# Minibinder mutations against an AsnC/Lrp transcription regulator

The target is an AsnC/Lrp ligand binding domain-containing transcription regulator from Acetobacteraceae.

Target sequence: MDPGKLGYGVTAFVRIWLTGEDERQSEHFVNEIGKLSHVIEAHVLAGDCDFLLRVVAEDLSGLRRFQSECLARIKGVRSMKTDIPLLRVKKVGLP

Starting binder sequence: MSERERRARQAGRNLRAVLRVALRKNRDPEERRFARRLLAVLRGESGLTSAEKRRFYREQAGKPIVIGKFPLSRSAFEALAEALD

All structures and all gains or losses in binding are computed predictions, unchecked by experiment.

1. The candidate p.Ala11Met + p.Val21Ile alters the binder's first helix, where Ala11 rests against target Ala46 and Val21 against target Glu27 and Val30. The predicted effect is neutral, and neither mutation is kept. Both larger side chains retain their partners, and Ile21 also reaches target Asn31, but a few other packing contacts disappear.

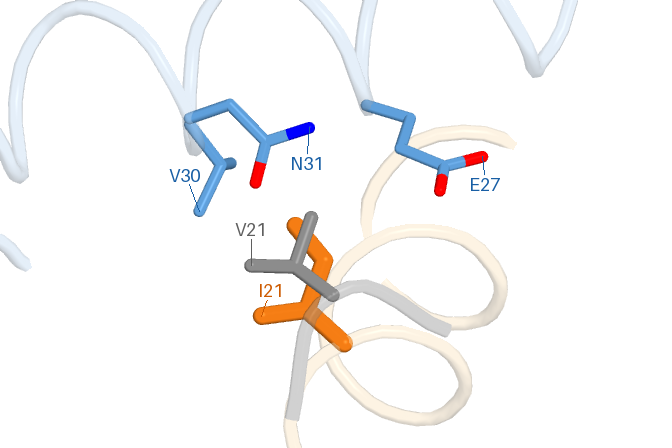
p.Val21Ile beside target Glu27, Val30 and Asn31, with the old side chain gray, the new one orange and target residues blue. Throughout, dashed lines are the polar contacts of just the one model drawn; the discussion ignores those that don't recur across predictions.

2. In p.Arg24Ala + p.Ala83Gly, the first-helix arginine forms a salt bridge with target Glu27, while Ala83, in the fourth helix, has no lasting target contact. Predicted binding is about the same, so the starting design stays. Neither replacement holds a target contact, suggesting that this salt bridge is dispensable.

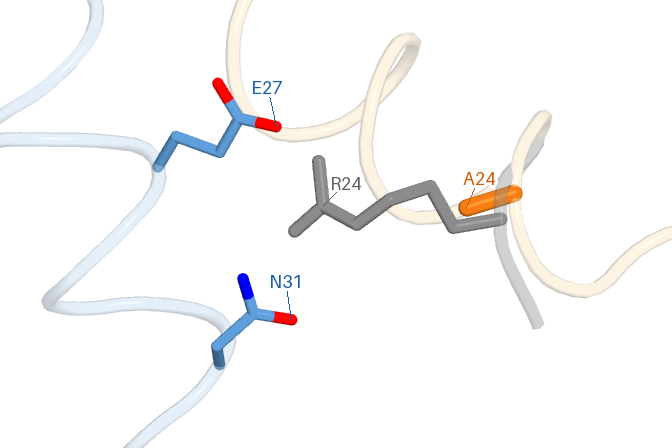
p.Arg24Ala with target Glu27 and Asn31.

3. The mutation p.Glu31Gln removes a charge from a second-helix residue that does not engage the target. No real change in binding is expected, and it is dropped. Gln31 likewise stays clear of the interface, which probably explains the indifference.

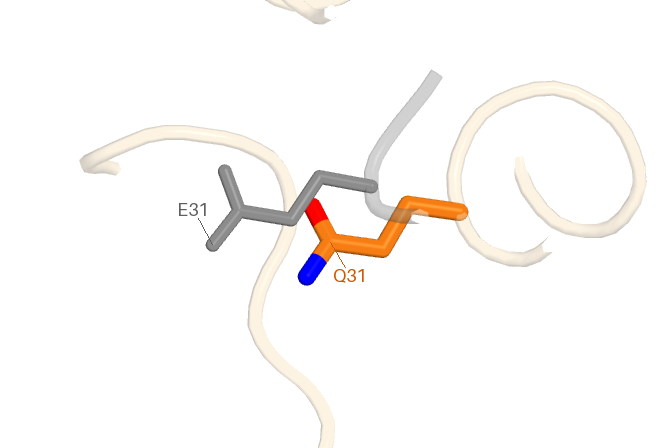
p.Glu31Gln, with no target residue near enough to draw.

4. Next, p.Ala17Arg replaces a first-helix alanine lying against Ser26 and Glu27 of the target's helix. The predicted effect is strongly negative, and alanine stays. No reliable binding pose emerges. Although the nearby target surface is acidic, there is probably too little room for arginine where the helices meet.

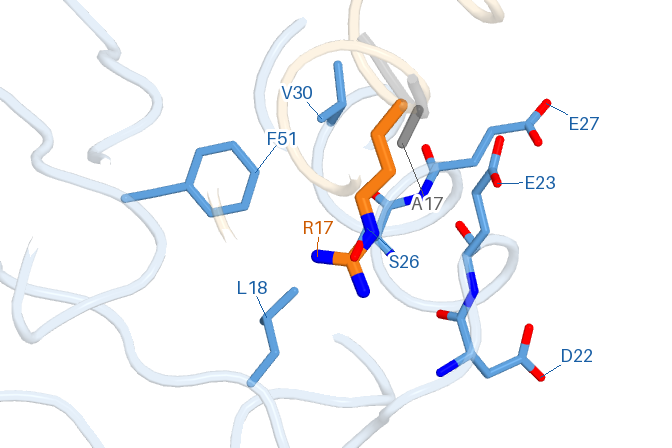
p.Ala17Arg laid onto the earlier pose, among target residues including Glu23, Ser26, Glu27 and Val30.

5. With p.Ala17Asn, the same alanine against target Ser26 and Glu27 becomes a modest, uncharged polar residue. This candidate is expected to be a much weaker binder and is discarded. Its placement is also uncertain. Since arginine and asparagine both fare badly, size seems a likelier obstacle than charge.

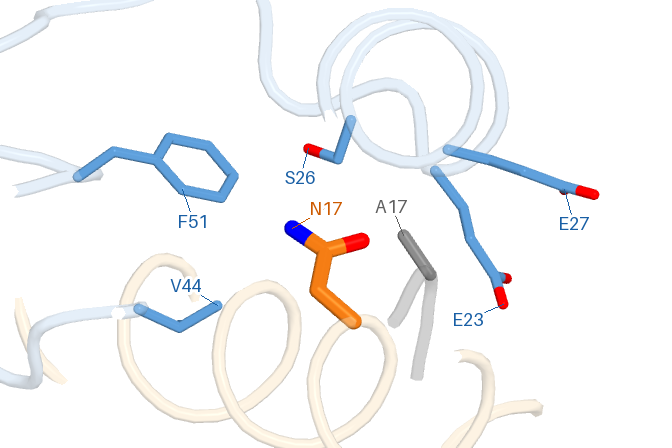
p.Ala17Asn with target Glu23, Ser26, Glu27, Val44 and Phe51.

6. The candidate p.Arg43Ala trims a second-helix arginine that pairs with target Glu23. Its predicted effect is neutral, leaving the starting design in place. Ala43 has no persistent target contact. Binder Arg16 and Arg20 also pair with that glutamate in the starting design, so Arg43 may be redundant.

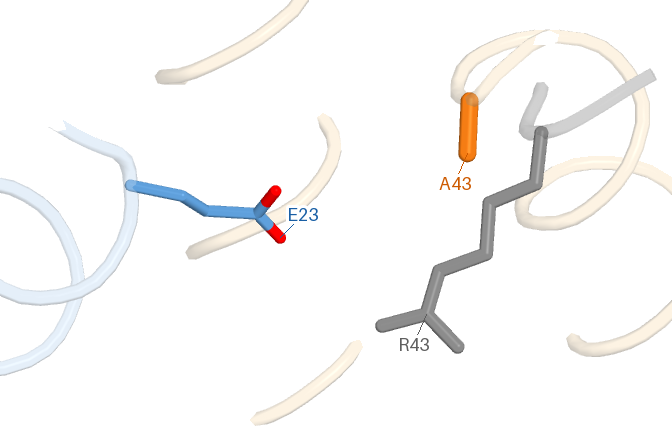
p.Arg43Ala with target Glu23.

7. The mutation p.Arg24Tyr puts an aromatic ring in place of the salt-bridge partner of target Glu27. A much weaker binder is expected, and the mutation is rejected. The complex cannot be modelled with confidence. Because alanine is tolerated here, the rigid, bulky ring is a more plausible cause than the missing charge.

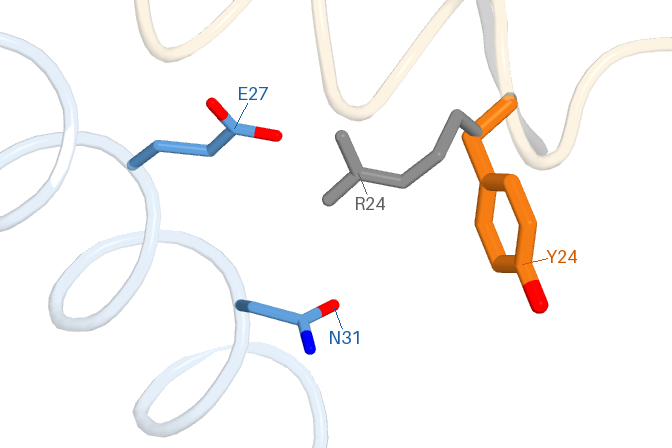
p.Arg24Tyr laid onto the earlier pose, with target Glu27 and Asn31.

8. In p.Val18Tyr, the mutated first-helix valine sits against target Val30. Predicted binding hardly moves, and valine is retained. Tyr18 only grazes Val30, so its extra surface apparently adds no useful packing. Elsewhere, binder Arg13 gains a salt bridge to target Asp50 while binder Arg7 loses one to target Asp48.

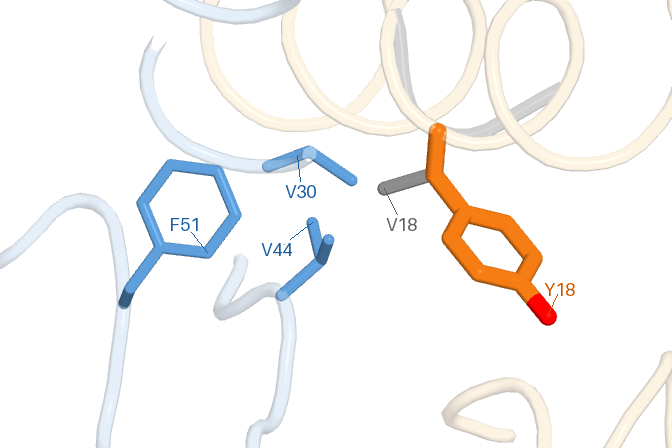
p.Val18Tyr with target Val30, Val44 and Phe51.

9. The pair p.Arg16Glu + p.Ala79Leu changes a first-helix arginine that lies along target Glu23 and pairs with its charge, and a fourth-helix alanine that brushes target Ala46. The predicted effect is strongly negative, and neither is kept. No dependable pose is found. Repulsion from Glu23 or crowding by the leucine could be responsible, but the two are not tested separately.

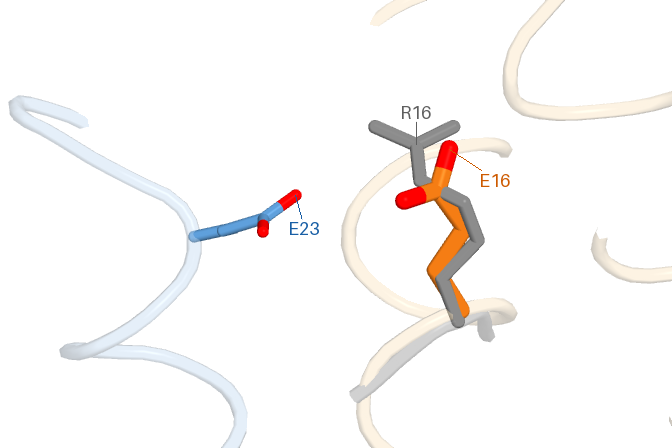
p.Arg16Glu with target Glu23.

10. The mutation p.Pro64Arg falls in a binder loop, at a proline with no stable target contact. The candidate is expected to be a much stronger binder and becomes the best design so far. Arg64 makes no lasting contact either. However, nearby binder Lys69 now touches target Gly34 and hydrogen-bonds to the backbone of target Ile33 and Leu36. Removing the rigid proline may let this segment settle against the end of the target's helix.

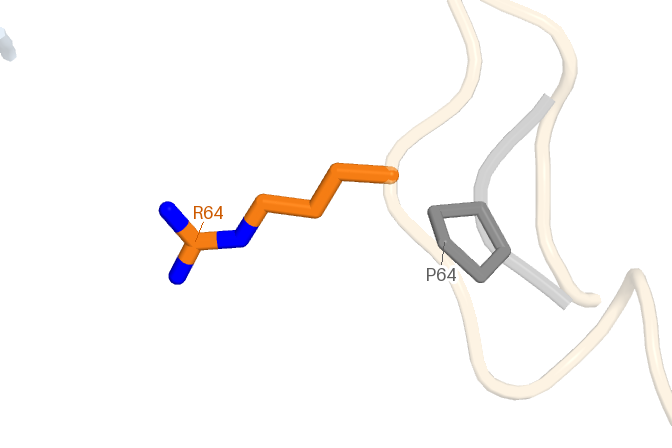
p.Pro64Arg, with no target residue within drawing range.

11. Built on the Arg64 design, p.Lys69Tyr replaces the loop lysine that hydrogen-bonds to the backbone of target Ile33, Leu36 and Val39. That lysine also lies against target Gly34 and Val39 and pairs backbone to backbone with target Ala42. The predicted effect is sharply negative, so lysine stays. Tyr69 still touches Gly34, but its only hydrogen bond goes to the backbone of target Val30. A hydroxyl probably cannot replace an ammonium group that serves several carbonyls at once.

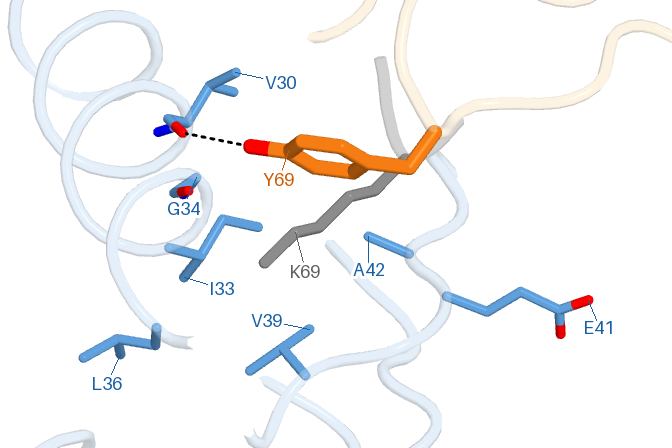
p.Lys69Tyr among target residues including Val30, Ile33, Gly34, Leu36 and Val39.

12. With p.Leu15Gly, a first-helix leucine that only skims target Val44 loses its side chain. A far weaker binder is expected, and the mutation is dropped. No trustworthy pose remains. So light a contact hardly explains this; glycine may instead loosen the helix or the binder's own core.

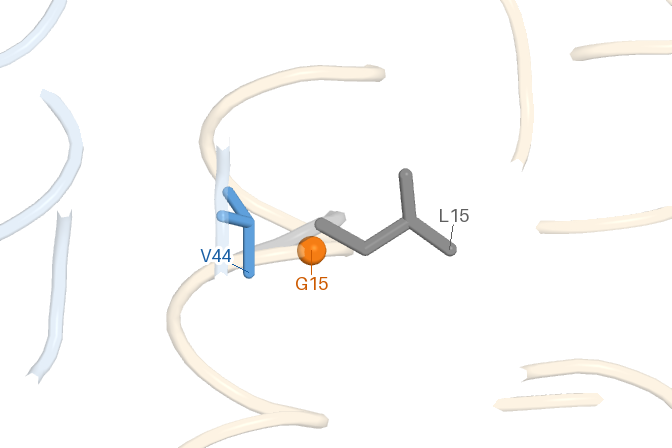
p.Leu15Gly with target Val44.

13. The candidate p.Lys69Arg keeps a positive charge on the residue that grips the backbone of target Ile33, Leu36 and Val39. Its predicted effect is strongly negative, and lysine again stays. Arg69 has no sustained target contact, and neighboring binder Phe70 loses its packing with target His43, Val44 and Phe51. Together with the tyrosine result, this suggests that the site needs lysine's compact charged tip.

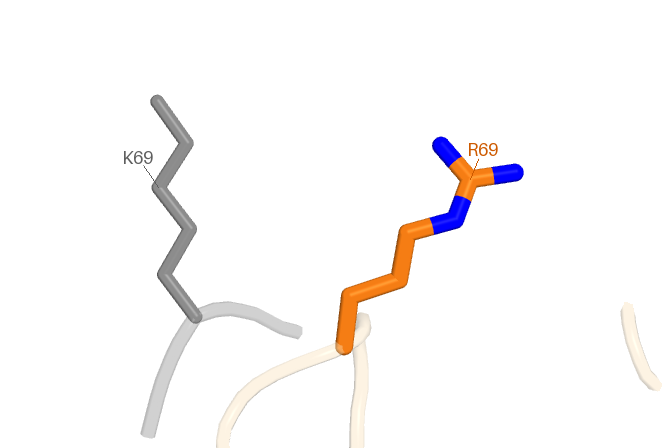
p.Lys69Arg with the old binder laid onto the new pose and no target residue close enough to draw.

14. In p.Arg20Lys + p.Gln60Asn, the first-helix arginine bridges to target Glu23 and Glu27, while the third-helix glutamine makes no regular target contact. The candidate is expected to be a much weaker binder, and both mutations are discarded. Lys20 preserves the salt bridges, yet the pose shifts and binder Arg7 and Gln10 lose contacts with target Gly47, Cys49 and Asp50. Contacts at the mutated sites do not explain this, and neither mutation can be singled out.

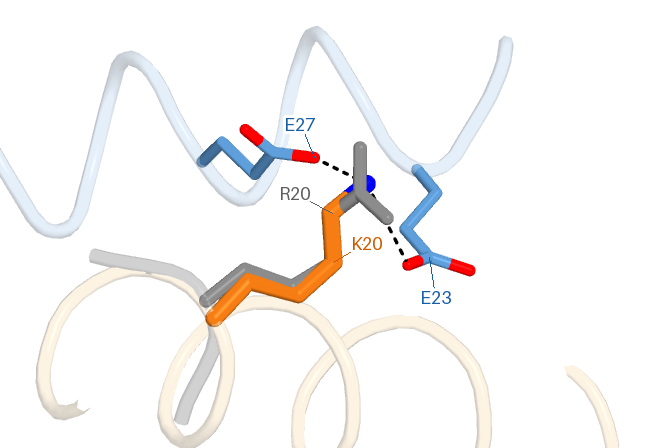
p.Arg20Lys with target Glu23 and Glu27.

15. The pair p.Ala17Ile + p.Phe70Tyr changes the alanine against target Ser26 and Glu27, and a second-strand phenylalanine nestled among target Val30, Ile33, Ala42, His43, Val44 and Phe51. The predicted effect is heavily negative, and neither is kept. The binder has no convincing placement. Enlarging residue 17 fits the earlier losses there, while a hydroxyl may suit the largely nonpolar pocket poorly, but their shares are unknown.

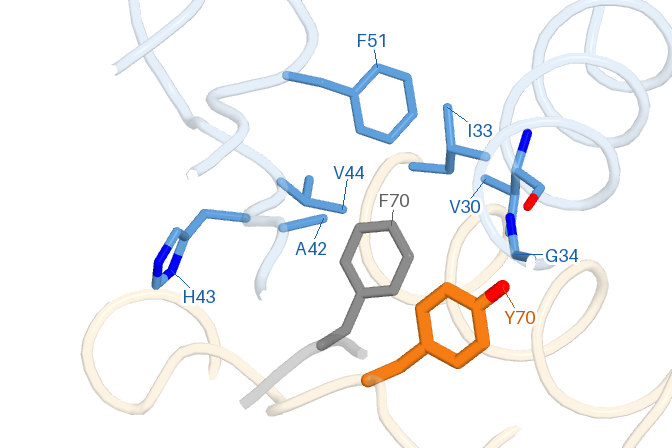
p.Phe70Tyr laid onto the earlier pose, among target residues including Val30, Ile33, Ala42 and Phe51.

16. The mutation p.Lys25Asn shortens a first-helix lysine in glancing contact with target Asn31. Binding is predicted to be essentially unchanged, so the best design so far stands. Asn25 hydrogen-bonds to Asn31, perhaps gaining little because water can satisfy the same groups.

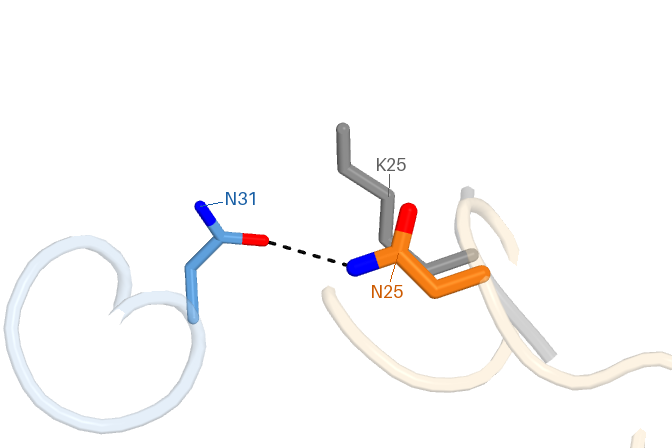
p.Lys25Asn with target Asn31.

17. The candidate p.Ile65Val + p.Pro71Val alters both binder strands: Ile65 has no enduring target contact, and Pro71 rests on target Glu41 and His43. The predicted effect is strongly positive, making this the best design so far. Val65 stays off the target, while Val71 still touches His43 and forms backbone hydrogen bonds with target Ala42 and Val44. Binder Arg6 and Gln10 also gain hydrogen bonds to the backbone of target Gly47 and Asp48, respectively. Valine favors strands and supplies the backbone NH that proline lacks, a plausible explanation, although neither mutation is tested alone.

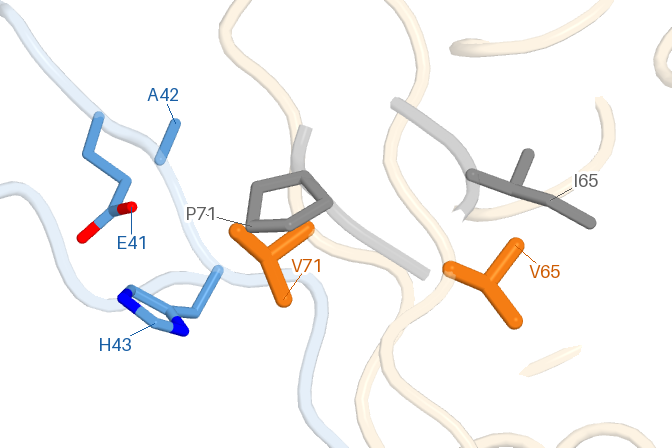
p.Pro71Val and p.Ile65Val with target Glu41, Ala42 and His43.

18. On this new background, p.Arg20Glu reverses the charge of a residue that lies against target Glu27 and forms a salt bridge with it. The predicted effect is neutral, and arginine is retained. Glu20 keeps the packing despite sitting near the like charge of target Glu23. Positive charge at position 20 therefore seems unnecessary in this design.

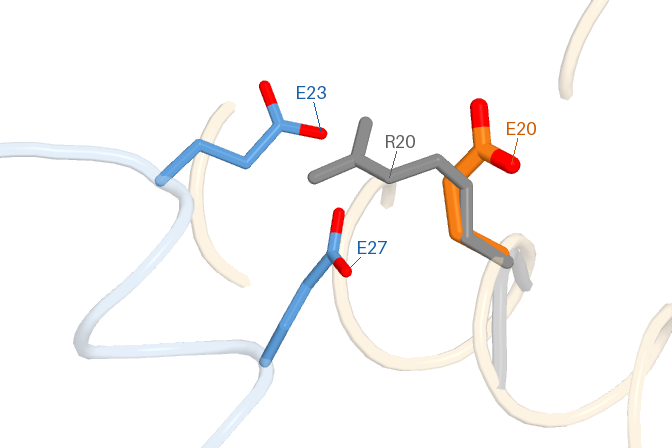
p.Arg20Glu with target Glu23 and Glu27.

19. The mutation p.Gln10Arg replaces a first-helix glutamine that touches target Ala46 and hydrogen-bonds to target Asp50 and the backbone of target Gly47, Asp48 and Cys49. Similar binding is expected, and glutamine stays. Arg10 keeps the bond to Gly47 and forms a salt bridge with Asp50, while binder Arg13 loses its own bridge to that aspartate. The exchange probably brings no net gain.

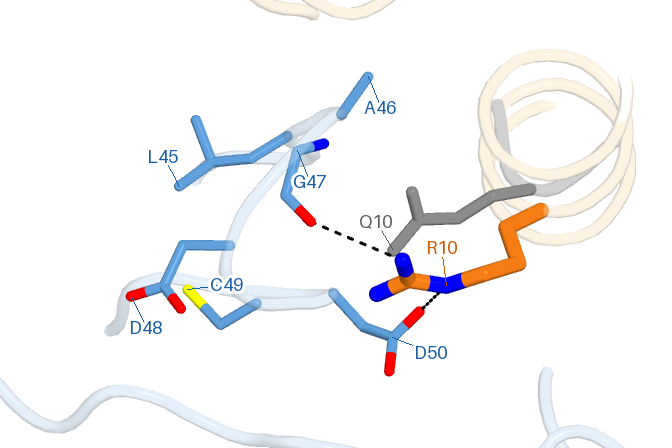
p.Gln10Arg beside the target stretch from Leu45 to Asp50.

The best design overall is candidate 17, which carries p.Pro64Arg + p.Ile65Val + p.Pro71Val. It is expected to be a much stronger binder than the starting design, and its interface is modelled with confidence, now including a salt bridge from binder Arg64 to target Glu41.

Final binder sequence: MSERERRARQAGRNLRAVLRVALRKNRDPEERRFARRLLAVLRGESGLTSAEKRRFYREQAGKRVVIGKFVLSRSAFEALAEALD

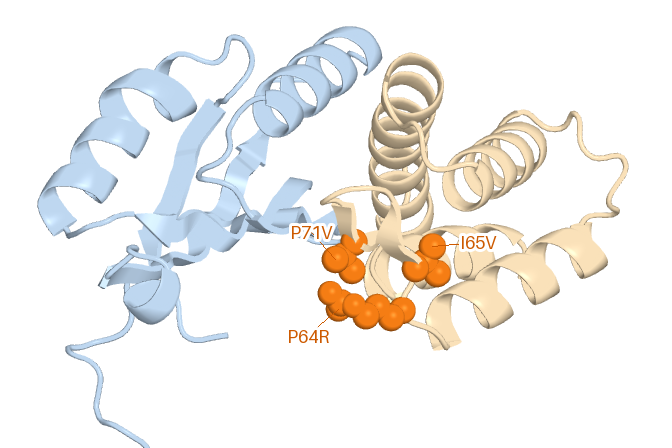
The final complex, with the target pale blue, the binder pale orange and side chains that differ from the start as orange spheres.

For this target, the predictions favor a binder that lays a helix along target Glu23 to Asn31 and pairs a strand with target Ala42 to Val44. On the binder's helix, they favor a small alanine at 17, leucine over glycine at 15, and no bulky ring at 24. Polar Gln10 and Asn14 meet target Asp50, and nonpolar Val18 and Val21 cover target Val30. The binder's salt bridges from positions 20, 24 and 43 each appear expendable, while reversing the charge at 16 remains suspect.

Around the binder's strands, the predictions favor lysine at 69 to bind the target backbone at Ile33, Leu36 and Val39, with both arginine and tyrosine to be avoided. Phe70 fills the neighboring nonpolar pocket and is best left in place. The large predicted gains come with replacing the prolines at 64 and 71, the latter alongside p.Ile65Val, which suggests that this target rewards a backbone free to fit and hydrogen-bond along its strand edge.